# Nanobody design review: a DUF4280 domain-containing protein

A leucine on one strand of the target lies at the heart of this site, ringed by side chains from the starting nanobody's CDR1, CDR3 and framework. The target is a DUF4280 domain-containing protein from Eubacteriales. Nothing here has been assayed: every structure and every effect on binding is a model's prediction.

Target sequence: MANPMVQTAQCTCSFGMTPAMMMVTSQMTVTMGGMPAATIMDGAPMSNIPTFGMCTNPANPAVAAATAAALGTPTPAPCLPATVSWVPGCPTIMVCGKPLLNNNSRLICSYGGVIQPLMTPAITVTTP

Starting nanobody: QVQLQESGGGLVQPGGSLRLSCAASGFTLSDYDNYWVRQAPEKGLEWVSTIKAIYGGKYYKESVKGRFTVSRDNAKNTLYLQMNSLKPEDAAQYYCATIEPLSLYEPGYYRGQGTQVTVSS

Backbone model:
Amino acid sequence: MANPMVQTAQCTCSFGMTPAMMMVTSQMTVTMGGMPAATIMDGAPMSNIPTFGMCTNPANPAVAAATAAALGTPTPAPCLPATVSWVPGCPTIMVCGKPLLNNNSRLICSYGGVIQPLMTPAITVTTP
Amino acid sequence: QVQLQESGGGLVQPGGSLRLSCAASGFTLSDYDNYWVRQAPEKGLEWVSTIKAIYGGKYYKESVKGRFTVSRDNAKNTLYLQMNSLKPEDAAQYYCATIEPLSLYEPGYYRGQGTQVTVSS
């Protein structure tokens, strides 16, 4: 059992230092727990998915550059998420014709991070 | 059966201390990134603290840095949040949550039911 992602749900990135609050833009009609429900269309960087603070993945060119400038000392760089697309955790549940996101959903960052929901305010609503 | 159970909440005066616990069963807590998150009506959902699975890196929301300490006892499979110098704005329902890092295809998210922290003033 999982909970639906809605506006203001907290997300993490595996290489991010701090969680980020997602914003829903794909639709505003269907609410769960009083907030608009998120769909797979809510994965745009710096619109739906803001920065995770700093990124620690050396596969990120900014991290590689910061590390090189520090003479090989592992050095994080600011996170600018390079999100690709959501993989929905409950692909059979649709909101306005798009799959709903729940807290088992995944969003891939091109710099190698896996973005996952941490906590949603819709804790009284459940999904498969 | 996978479970997270929070405990240790209660009523405290401003400036007081509480230690929250989150006992995990059915999985190994140290294989996961571990989080403390809180929810209060006036502030909504807030991240509080993180301990990362690899190397145990610890991170804090700026407003609690220096007052709260996250830790994990791997032998007891239990996550802790030591909360000192509590303020009225810290009052909330506190949840622990775990996320399997880098999992693409399997569910790896677990969350407890929460424990209430009330700060009187």

That leucine, target L118, meets nanobody Y35, V37, I99 and Y109. Elsewhere, CDR2 faces the target loop around M17, and CDR3 reaches target R106. Below, residues belong to the nanobody unless marked as the target's. Each mutant is compared with the baseline, meaning the best design so far.

## CDR1 and CDR3 around target L118

The first mutant, Y to N at position 35 with S to G at position 103, is predicted to be beneficial and becomes the baseline. N35 keeps target L118 but leaves target T12, and G103 gives up the serine's hydrogen bonding to target R106. Meanwhile L45 gains a backbone hydrogen bond to target T8, while K52 loses part of its hold on the target backbone. These contacts do not readily explain the gain.

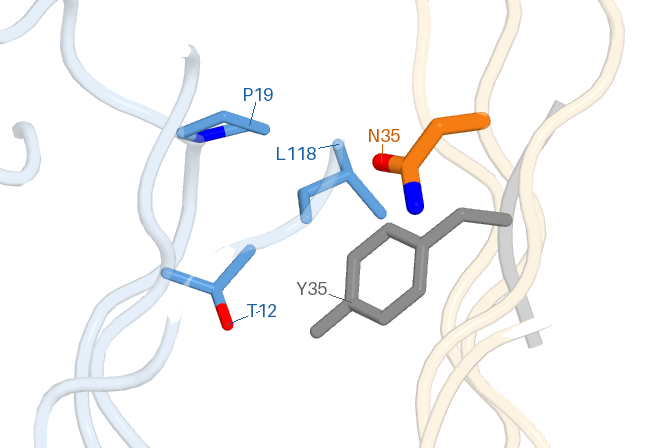
Y to N at position 35, with the old side chain gray, the new one orange, and target T12, P19 and L118 blue. Dashes in these pictures mark polar contacts in a single prediction; a bond that most other predictions lack is treated as absent in the text.

With N to Y at position 35 and I to V at position 99, computed binding goes down. Baseline I99 rests against target T12, Q116 and L118. The shorter valine may fill that space less well, but there is no reliable pose to confirm it.

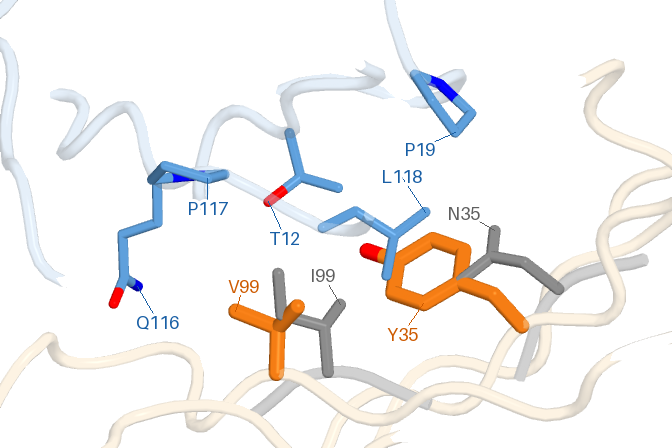
I to V at position 99 and N to Y at position 35, beside target T12, Q116 and L118.

Combining those two mutations with L to Y at position 102 and G to S at position 103 is predicted to be deleterious. Y35 spans target T12, P19 and L118, Y102 reaches target S14 and F15, and S103 makes a backbone hydrogen bond to target R106. V99, however, retains only target Q116, a loss that may outweigh the additions.

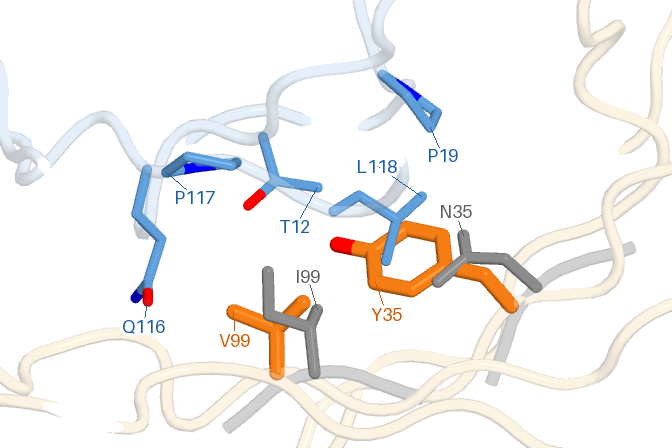
I to V at position 99 and N to Y at position 35, with target P19, Q116 and L118.

Another mutant joins N to Y at position 35, I to V at position 99, G to S at position 103 and P to Y at position 107; computed binding falls sharply. P107 has no stable target contact in the baseline, so its role may be to shape CDR3. The mutant's placement is too uncertain to tell.

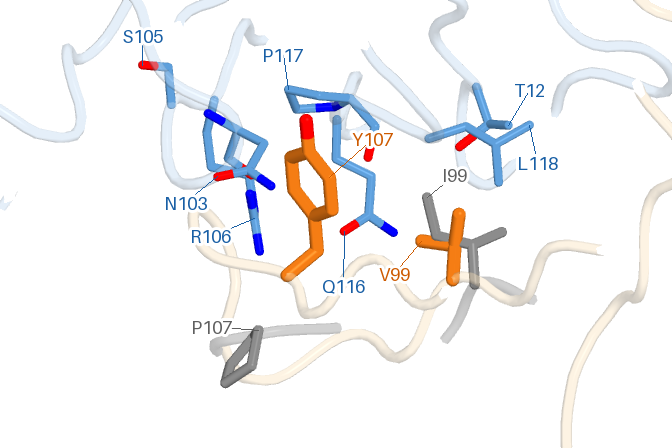
I to V at position 99 and P to Y at position 107, laid onto the earlier pose near target N103, R106 and L118.

Together, N to F at position 35, I to S at position 99, L to Y at position 102 and E to V at position 106 are predicted to be severely damaging. No dependable pose emerges. Serine offers little of isoleucine's nonpolar surface, and valine cannot keep E106's salt bridge to target R106, so either could contribute.

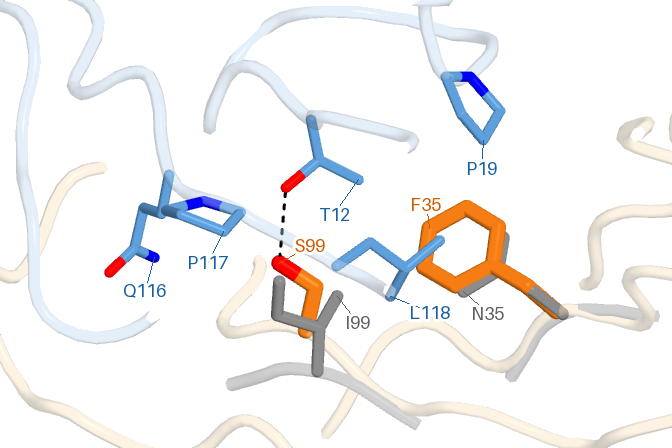
I to S at position 99 and N to F at position 35, near target T12, Q116 and L118.

N to Y at position 35, I to V at position 99, L to Y at position 102 and E to D at position 106 lower computed binding. V99 keeps target Q116 and L118 but loses target T12. D106 only grazes target N104, and the salt bridge disappears, perhaps because aspartate has the charge without the reach.

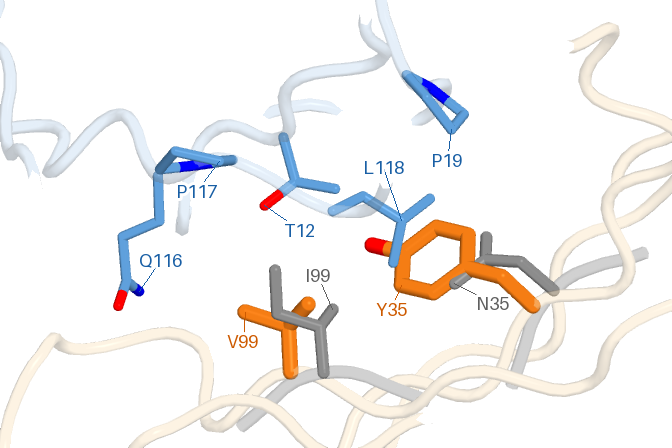
I to V at position 99 and N to Y at position 35, alongside target T12, P19 and L118.

The mutant with N to Y at position 35, I to V at position 99, E to N at position 100 and L to Y at position 102 is predicted to be strongly deleterious. E100 meets target Q116 through a backbone hydrogen bond, which asparagine could in principle keep. Without a trustworthy pose, the size of the drop is unexplained.

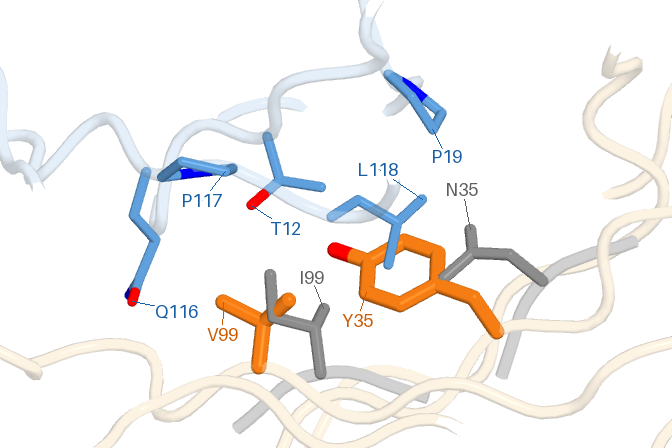
I to V at position 99 and N to Y at position 35, with target Q116, P117 and L118.

## CDR2 and the rim of the leucine patch

Y to R at position 59 with Y to E at position 105 is predicted to be roughly neutral, and the baseline stands. R59 stays against target M17 but leaves target T18, while E105 adds a backbone hydrogen bond to target R106. Gains and losses may cancel.

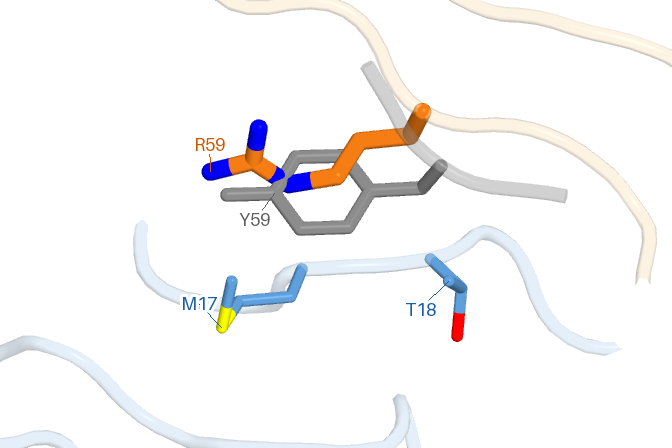
Y to R at position 59, beside target M17 and T18.

N to Y at position 35, A to V at position 53, Y to L at position 55 and K to I at position 58 are predicted to be advantageous, and all enter the baseline. The restored ring adds target T12 and P19, while V37 and Y109 regain interactions with target L118. The three CDR2 residues make no lasting target contact, though an indirect contribution is possible. Since Y35 is acceptable here, suspicion for the earlier losses leans toward position 99.

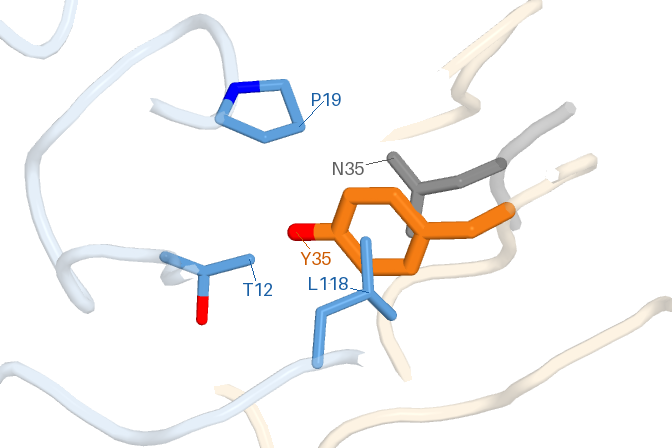
N to Y at position 35, with target T12, P19 and L118.

After E to D at position 100 and Y to F at position 109, computed binding goes down. D100 preserves the backbone hydrogen bond to target Q116. F109, lacking the hydroxyl, loses both its hydrogen bond and its packing with target L118 and lies against target N103 instead, a plausible cost.

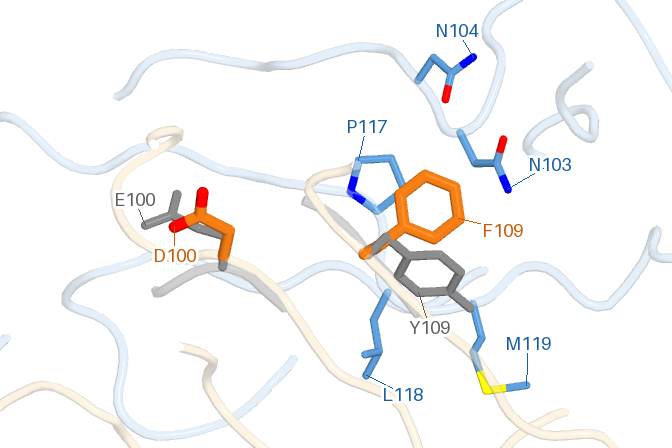
Y to F at position 109 and E to D at position 100, near target N103 and L118.

Pairing Y to F at position 59 with I to L at position 99 is predicted to be damaging. F59 keeps target M17 and T18, and L99 touches target T12, Q116 and L118. The contacts offer no explanation, though the altered branching or the missing hydroxyl may matter.

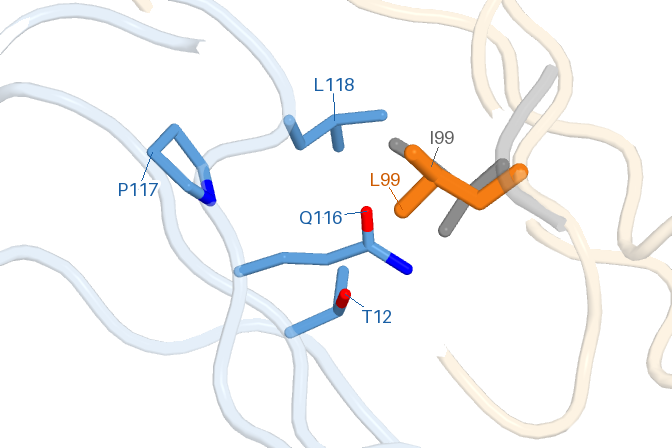
I to L at position 99, among target T12, Q116 and L118.

Y to F at position 35, I to L at position 54, Y to T at position 59 and Y to F at position 109 leave computed binding about level, and none is kept. F35 matches tyrosine's contacts, suggesting that the ring supplies them. F109 again leaves target L118, possibly offset by L54 reaching target F15 and T59 hydrogen bonding to the backbone of target M17.

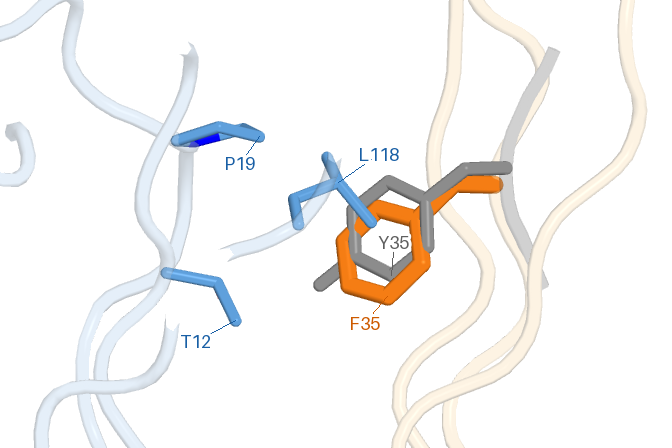
Y to F at position 35, beside target T12, P19 and L118.

## CDR2 at the target's M17 loop

K to Q at position 52 with Y to D at position 59 is predicted to be highly deleterious. In the baseline, K52 donates hydrogen bonds to the backbone of target C13 and G16, and Y59 covers target M17 and T18. The mutant cannot be placed reliably, but losing a cation near backbone carbonyls and putting an acid beside methionine could both hurt.

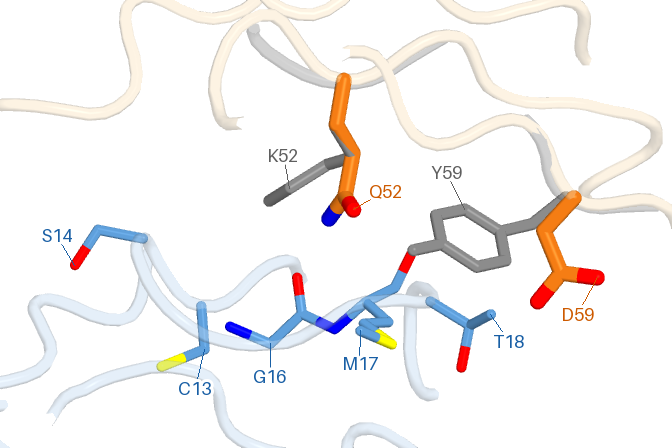
K to Q at position 52 and Y to D at position 59, laid onto the earlier pose by target C13, G16 and M17.

With T to K at position 50 and Y to W at position 59, computed binding declines. K50 hydrogen bonds to the backbone of target G16 and M17, but K52 loses target G16, so the lysines may compete. W59 also gives up target T18.

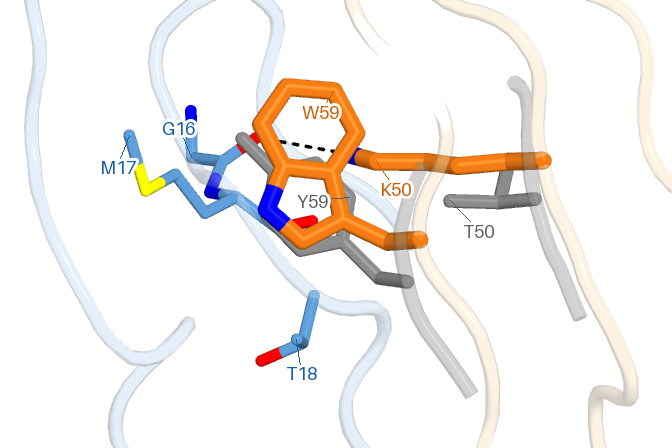
T to K at position 50 and Y to W at position 59, with target G16, M17 and T18.

## CDR2 and CDR3, from target M17 to R106 and Q116

T to H at position 50 with G to H at position 108 is predicted to be beneficial, giving a new baseline. Both old residues merely brush the target. H50 now hydrogen bonds to the backbone of target M17 without displacing K52, H108 lies against target N104 and R106, and E106 regains its salt bridge. Both histidines appear to fill unused space, though neither is tested alone.

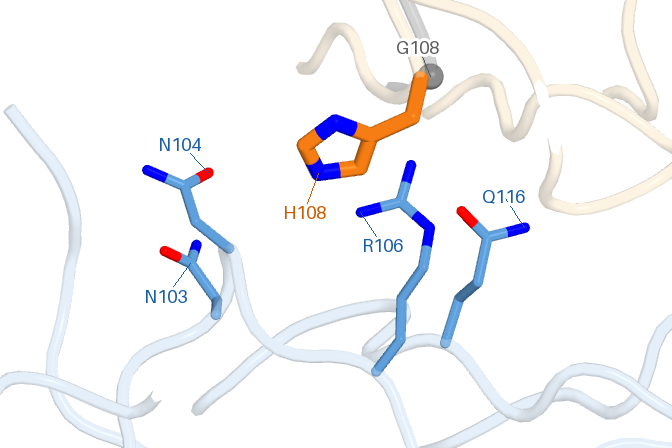
G to H at position 108, near target N104, R106 and Q116.

I to N at position 99 with P to Y at position 101 sends computed binding steeply down. Both new residues hydrogen bond to target T12, and Y101 also touches target C13, S14 and Q116. Yet N99 leaves target Q116, V37 leaves target L118, and the E106 salt bridge breaks. A polar amide may suit the leucine patch poorly, and removing proline may loosen CDR3.

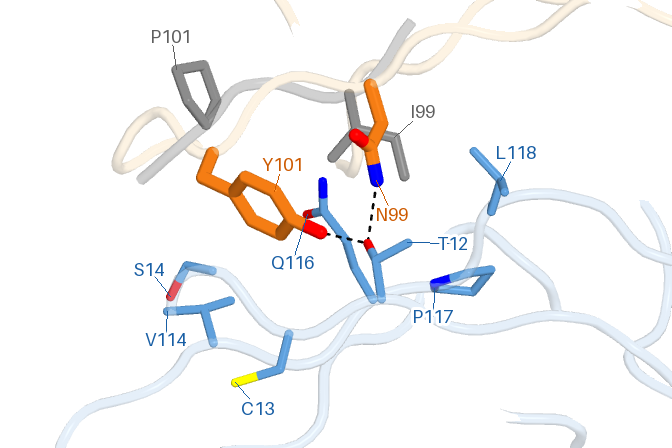
I to N at position 99 and P to Y at position 101, with target T12, S14, Q116 and L118.

## The whole interface

The best design is the baseline carrying both histidines, predicted to bind far better than the start. It differs from the starting nanobody by H50, V53, L55, I58, G103 and H108, with position 35 back to tyrosine.

Final nanobody: QVQLQESGGGLVQPGGSLRLSCAASGFTLSDYDNYWVRQAPEKGLEWVSHIKVILGGIYYKESVKGRFTVSRDNAKNTLYLQMNSLKPEDAAQYYCATIEPLGLYEPHYYRGQGTQVTVSS

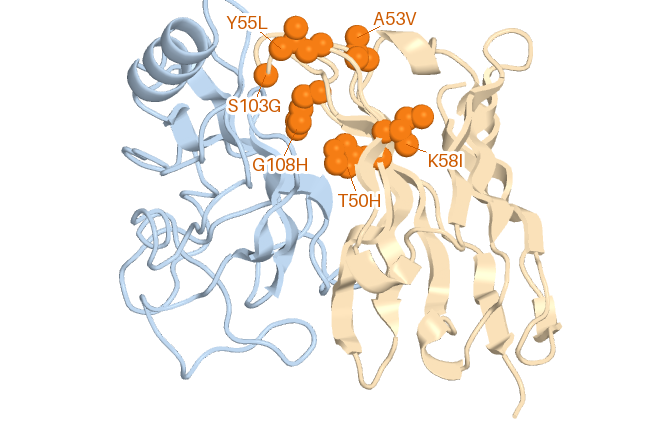
The final complex, with the target pale blue, the nanobody pale orange, and side chains that differ from the start as orange spheres.

The predictions favor a nonpolar enclosure for target L118 and M119, built from V37, L45, Y95, I99 and Y109. Isoleucine is the safest choice at position 99: every mutant replacing it loses computed binding, although each carries other mutations. Position 35 accepts an aromatic ring or asparagine, while tyrosine at position 109 supplies a hydrogen bond that phenylalanine cannot.

Along the target's M17 loop, the predictions favor hydrogen bond partners for the backbone, as H50 and K52 provide, and position 59 can be tyrosine, arginine or threonine in the combinations tried. Around target R106, they favor a long acidic side chain at position 106, together with G103 and H108. They argue against small or polar residues at position 99, a second lysine at position 50, Q52 paired with D59, and replacing the CDR3 prolines, though each warning rests on combined mutations.